User: Which surface does this nanobody cover on the UPF0033 domain-containing protein from Bacillales?

Target: MTARIEPDHTYDAGPTGCGELIMNLFLTMKKMRNEQVIKVISYDPGAREDIPAWCRLQNHLLLKREDEGKVSQYYIQKKMSHR

Starting nanobody: EVQLVESGGGLVQPGGSLRLSCAASGFTFSSYVMGWFRQAPGQEREFVALINTSGAATDYSDSAKGRFTISRDNAKNTVYLQMNSLKPEDTGVYFCAAAFYGTIISSARDYDYWGQGTQVTVSS

Model: It covers the target strand from His9 to Asp12, the following loop, and nearby Lys39, Ile41, Tyr43, Val71 and Gln73. The nanobody's CDR3 loop pairs with that strand, backbone to backbone, while CDR2 lies across the neighbouring surface. All structures and binding outcomes here are computed, not measured. Numbering is sequential along each chain, not by antibody convention. Each step changes the baseline, the best nanobody so far.

User: What does Thr53Lys + Tyr101Ala do?

Model: It ranks far lower. In the baseline, Thr53 hydrogen-bonds to target Asp12 and Tyr43, and Tyr101 rests on target Gly14 and Pro15. Lysine may crowd its site while alanine gives up the ring's contact, but the variant cannot be reliably placed.

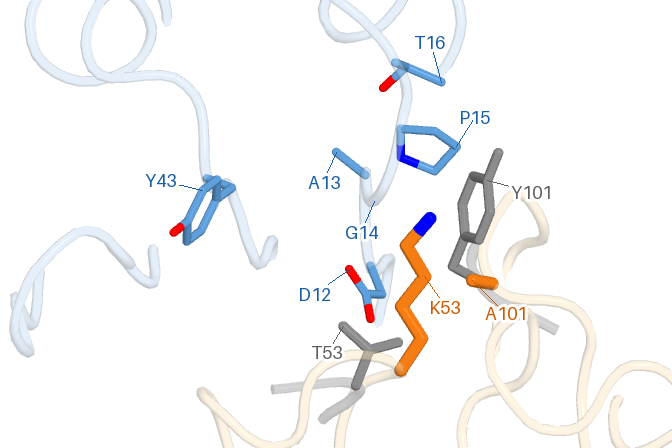
Thr53Lys + Tyr101Ala, with old side chains gray, new ones orange, and target residues including Asp12, Pro15 and Tyr43 blue. In every panel, a dashed line is a polar contact in that particular model; only those that persist from model to model count as bonds in the text.

User: And Ala56Phe + Ile105Gln?

Model: Predicted binding is much weaker. Ala56 touches target Val71, where phenylalanine may not fit. Ile105 pairs with the backbone of target Thr10, and glutamine may hold that strand shape less well. The new geometry is uncertain.

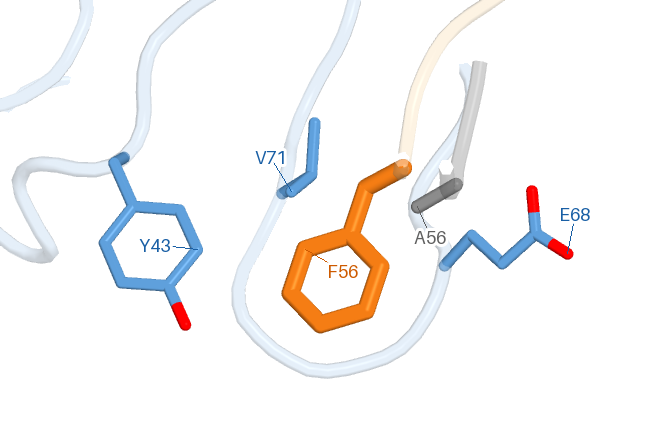
Ala56Phe near target Tyr43, Glu68 and Val71.

User: What about Tyr101Phe + Thr103Ser?

Model: This is predicted to be very harmful. Phenylalanine keeps the ring that meets target Gly14 and Pro15, and Thr103 only grazes the target strand. These contacts don't explain the drop.

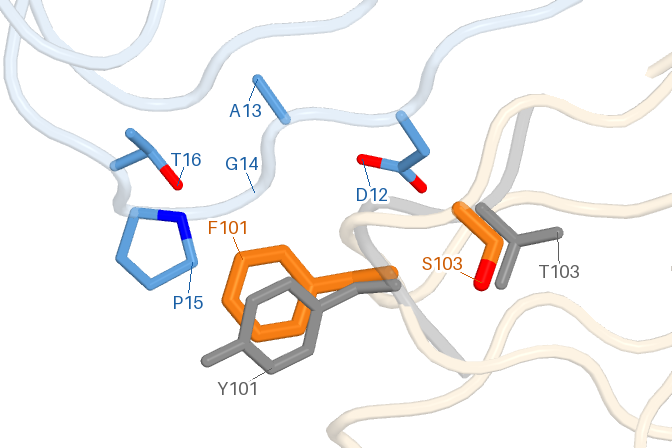
Tyr101Phe + Thr103Ser beside target Asp12 through Thr16.

User: Leu50His + Tyr101Asn?

Model: It ranks far below the baseline. Leu50 lies against target Thr10, and Tyr101 against the target loop. No dependable arrangement emerges, perhaps because both changes replace nonpolar surface with polar groups.

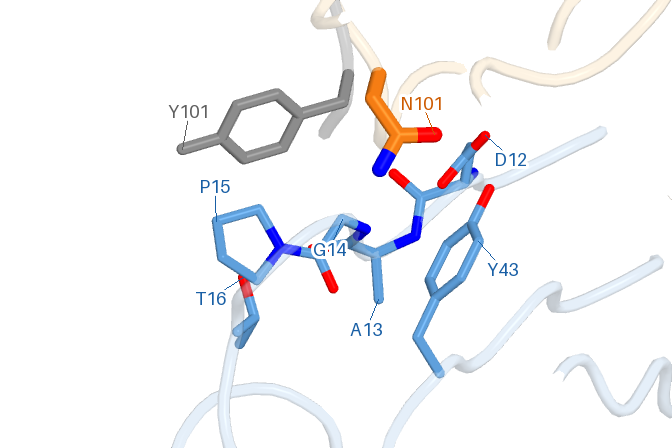
Tyr101Asn overlaid on the baseline pose, near target Gly14 and Pro15.

User: How does Thr53Trp + Ala57Val fare?

Model: Predicted affinity is much lower. Tryptophan may be too large for Thr53's place beside target Asp12 and Tyr43, while valine adds bulk where Ala57 meets target Gln73. This step cannot separate their effects.

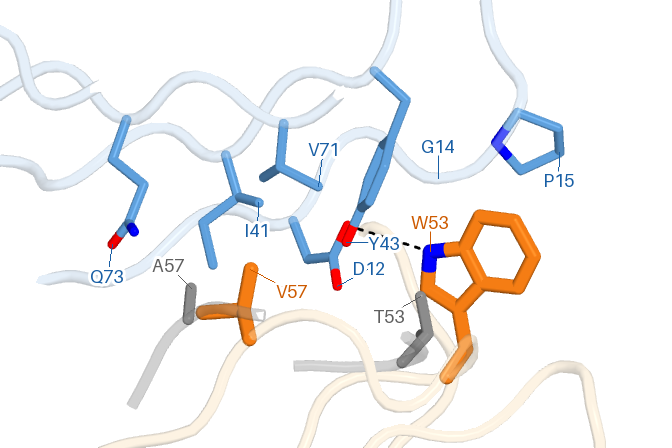
Thr53Trp + Ala57Val with target Asp12, Ile41, Tyr43 and Gln73.

User: Leu50His + Ile104Tyr?

Model: The pair ranks far lower. Ile104 nestles among target His9, Tyr11 and Thr28, a space tyrosine may overfill. Histidine may also suit target Thr10 less than leucine does, though the new contacts are unresolved.

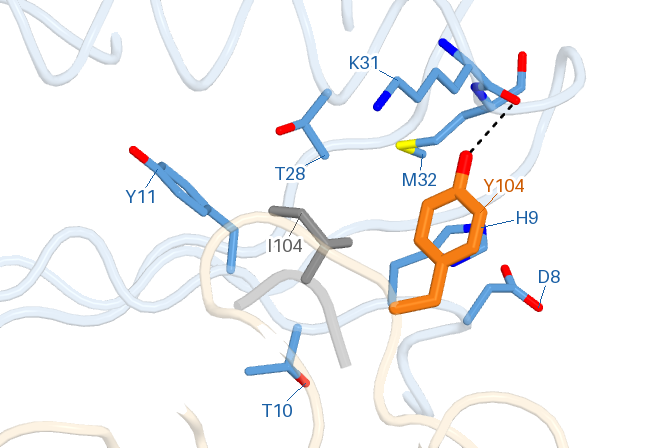
Ile104Tyr among target His9, Tyr11 and Thr28.

User: Tyr101Gly + Ile104Asp?

Model: Predicted binding is far weaker. Glycine removes the ring covering the target loop, and aspartate puts a charge where Ile104 meets target Tyr11. Burying a charge is generally costly, so either change could be responsible.

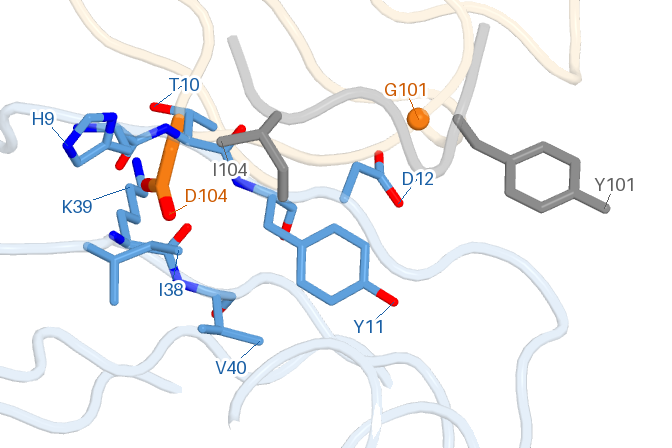
Tyr101Gly + Ile104Asp overlaid on the baseline pose, with target His9 through Asp12.

User: What does Ile105Leu do alone?

Model: It ranks lower. Ile105 bonds to target Thr10 through its backbone, yet with leucine the nanobody's placement becomes uncertain. Isoleucine branches next to the backbone, which favors extended strands and may steady this pairing.

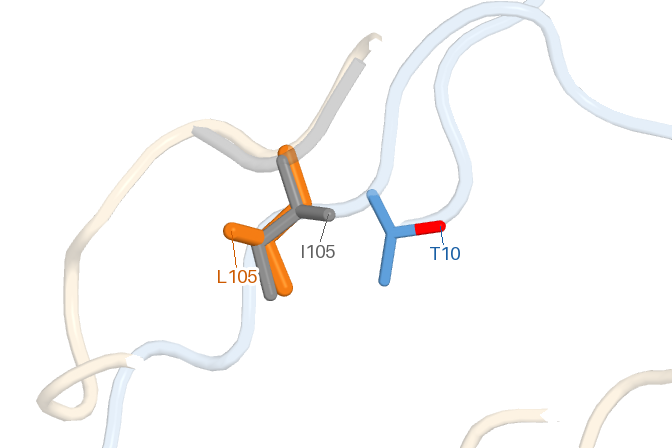
Ile105Leu beside target Thr10.

User: Thr53Ser + Tyr101Pro?

Model: Predicted affinity is lower. Serine keeps a hydroxyl for target Tyr43, but proline removes the aromatic contact with target Gly14 and Pro15 and might bend CDR3. No trustworthy structure confirms this.

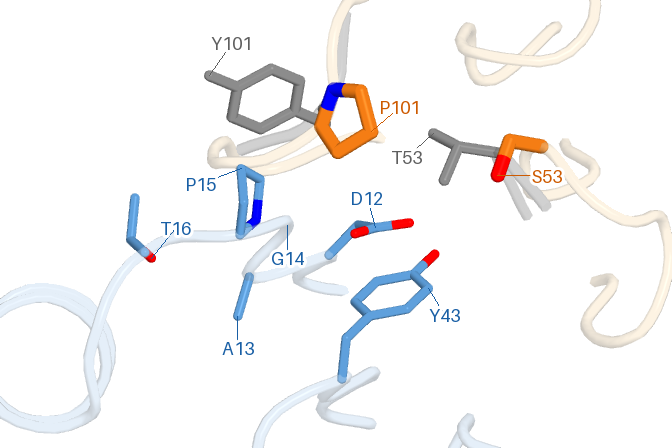
Thr53Ser + Tyr101Pro near target Asp12, Pro15 and Tyr43.

User: And Asp59Arg + Ser106Leu?

Model: Together they are predicted to be very harmful. Asp59 only brushes target Pro7 and Lys39, but arginine there could be repelled by that lysine. Leucine cannot make Ser106's hydrogen bond to target His9.

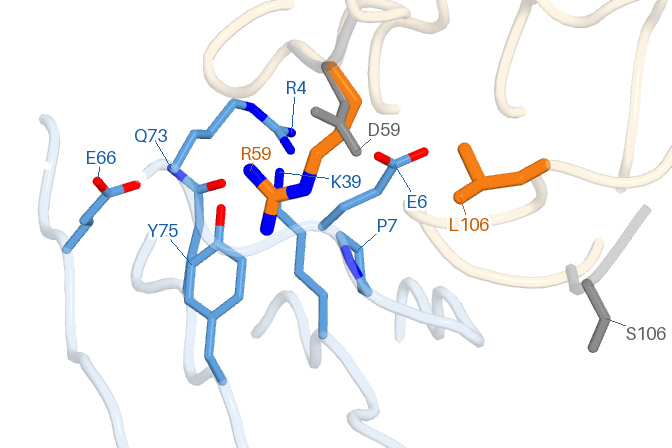
Asp59Arg + Ser106Leu overlaid on the baseline pose, with target Arg4, Pro7 and Lys39.

User: Leu50His + Asn52Lys?

Model: This ranks much lower. Asn52 touches target Ile41 and hydrogen-bonds to target Tyr43, a fit the longer, charged lysine probably cannot copy. Leu50His again has a partner, so its own effect is unknown.

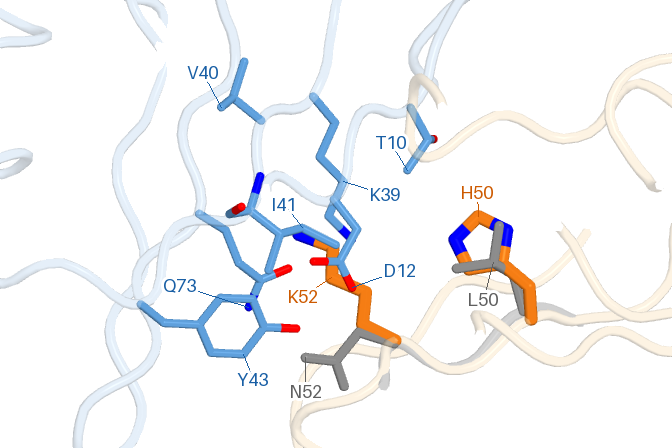
Leu50His + Asn52Lys overlaid on the baseline pose, near target Thr10, Ile41 and Tyr43.

User: Thr53Ser + Ala56Gly?

Model: It ranks higher and becomes the baseline. Ser53 keeps threonine's hydrogen bonds and adds another to target Asp12. Gly56 now only skims target Val71, but binder Ser54 gains packing and a hydrogen bond with target Tyr43, and binder Tyr101 reaches target Ala13. Smaller residues may let CDR2 settle differently, though neither change can be credited alone.

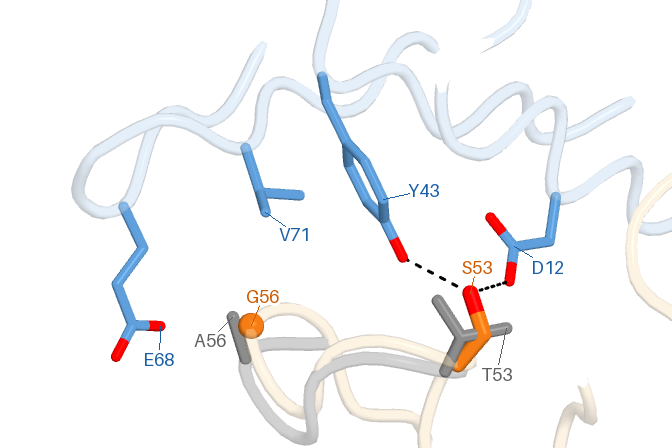
Thr53Ser + Ala56Gly with target Asp12, Tyr43 and Val71.

User: What about Ser53Val + Asp59Glu?

Model: Predicted binding is stronger, and both changes carry forward. Val53 keeps the backbone hydrogen bond to target Asp12 and trades serine's other bonds for packing against target Asp12 and Tyr43. Position 59 exchanges a salt bridge to target Arg4 for contact with target Pro7. The recent gains at binder Ser54 and Tyr101 disappear, so the new packing may outweigh these losses.

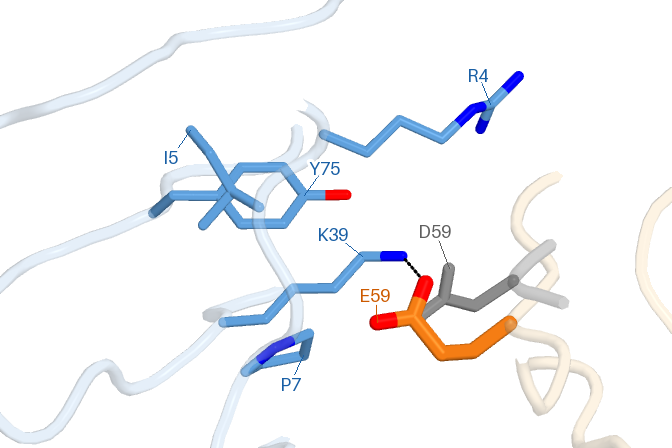
Asp59Glu near target Arg4, Pro7 and Lys39.

User: Val53Ser + Phe100Pro?

Model: This is predicted to be harmless, ranking about level, so the baseline stays. Serine swaps valine's packing for a hydrogen bond to target Asp12. Binder Asn52 and Ser54 gain contact with target Asp12 and Tyr43 respectively, perhaps compensating. Neither residue at position 100 steadily touches the target.

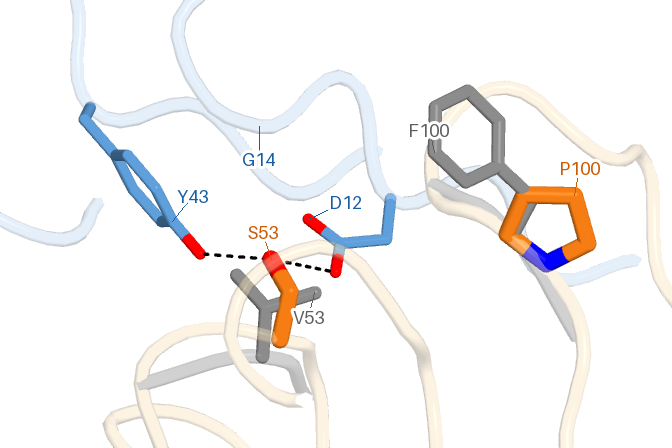
Val53Ser + Phe100Pro with target Asp12, Gly14 and Tyr43.

User: Gly102Lys + Ile104Ser?

Model: Predicted affinity is far lower. Gly102 pairs with the backbone of target Asp12, where a side chain may not fit. Serine is probably too small and polar to replace Ile104 against target Tyr11 and Thr28.

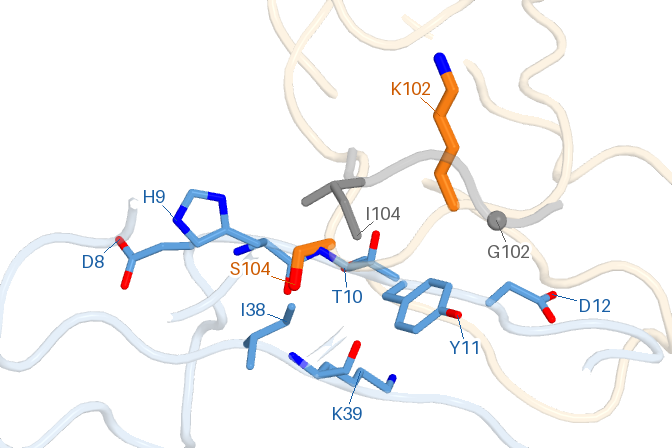
Gly102Lys + Ile104Ser overlaid on the baseline pose, along target Asp8 through Asp12.

User: What does Ala57Val do alone?

Model: It is predicted to be helpful and joins the baseline. Valine keeps alanine's contact with target Gln73 and also reaches target Ile41, plausibly filling a hydrophobic gap. This points to tryptophan as the problem in Thr53Trp + Ala57Val, although that baseline differs.

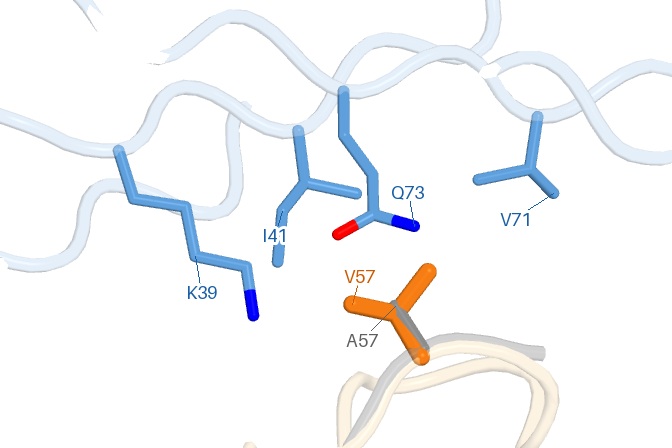
Ala57Val beside target Ile41 and Gln73.

User: Val53Met + Ile105His?

Model: The variant ranks far lower. Val53 sits against target Asp12 and Tyr43, and Ile105 pairs with target Thr10. Both lose their branching near the backbone, which may matter, but the resulting complex is too uncertain to interpret.

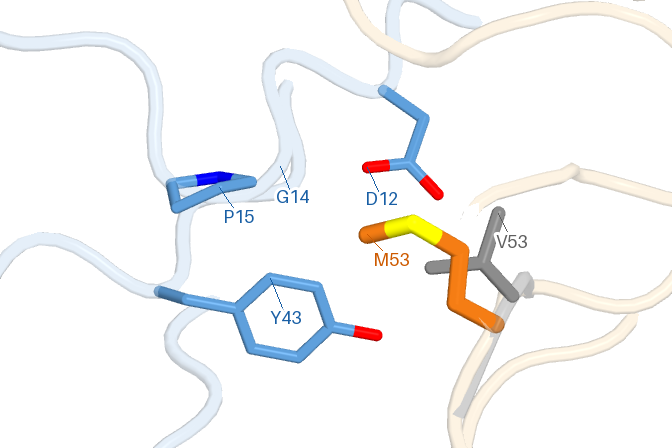
Val53Met near target Asp12 and Tyr43.

User: Leu50Ser + Gly102Asn?

Model: Predicted binding is much weaker. Serine probably shrinks Leu50's contact with target Thr10, and asparagine may disturb Gly102's backbone bond to target Asp12. The variant's position on the target is unclear.

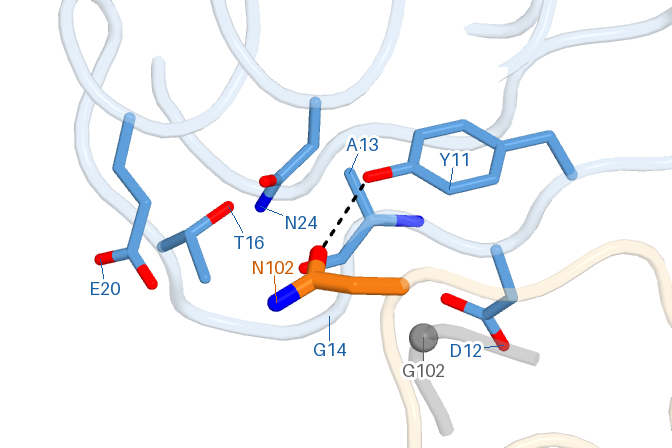
Gly102Asn near target Tyr11, Asp12 and Ala13.

User: And Val53Trp + Glu59Asp?

Model: It ranks far lower. Tryptophan hydrogen-bonds to target Asp12 and Tyr43 but loses valine's backbone bond. In this baseline Glu59 reaches target Pro7, Thr10 and Lys39, whereas aspartate forms only salt bridges, with target Arg4 and Lys39. Binder Leu50, Asn52 and Thr58 lose their respective contacts with target Thr10, Ile41 and Lys39, suggesting that the large ring displaces CDR2.

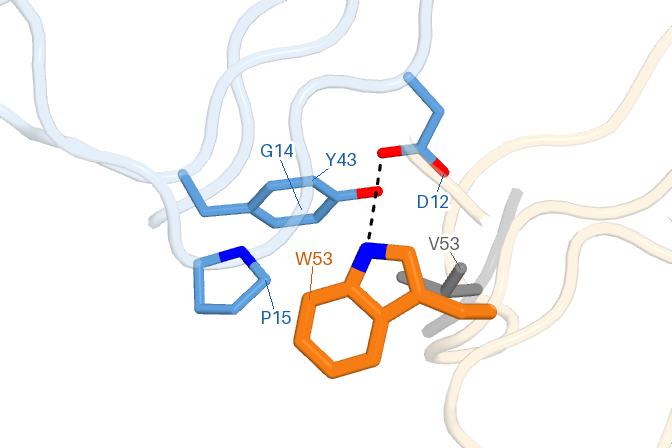
Val53Trp with target Asp12, Gly14 and Tyr43.

User: Which design ranks highest, and what does this target want?

Model: The best carries Thr53Val + Ala56Gly + Ala57Val + Asp59Glu. It ranks far above the start, with a confidently predicted interface.

Its sequence: EVQLVESGGGLVQPGGSLRLSCAASGFTFSSYVMGWFRQAPGQEREFVALINVSGGVTEYSDSAKGRFTISRDNAKNTVYLQMNSLKPEDTGVYFCAAAFYGTIISSARDYDYWGQGTQVTVSS

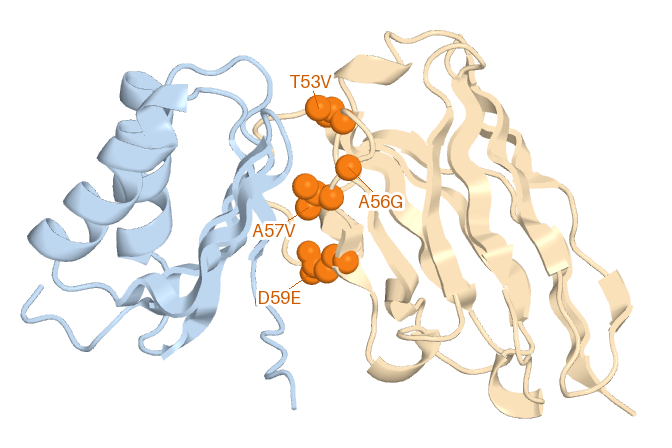
The final complex, target pale blue and binder pale orange, with side chains that differ from the start as orange spheres.

The predictions favor a CDR3 that pairs with target Asp12 and Thr10 through Gly102 and Ile105, where even leucine ranks lower. Around that pairing, they favor keeping aromatic Tyr101 over target Gly14 and Pro15, aliphatic Ile104 against target His9, Tyr11 and Thr28, and Ser106's hydroxyl near target His9.

In CDR2, they favor nonpolar Leu50 on target Thr10, polar Asn52 by target Tyr43, a compact valine or serine at 53, a tiny residue at 56, and valine at 57 to reach target Ile41. Glutamate at 59 offers a salt bridge to target Lys39 and a hydrogen bond to target Thr10.

They disfavor bulk at binder positions 53, 56 and 102, positive charge at 52 and 59, and polar replacements at 50, 104 and 105. Only Ala57Val and Ile105Leu appear alone, so the other preferences are inferences from paired changes.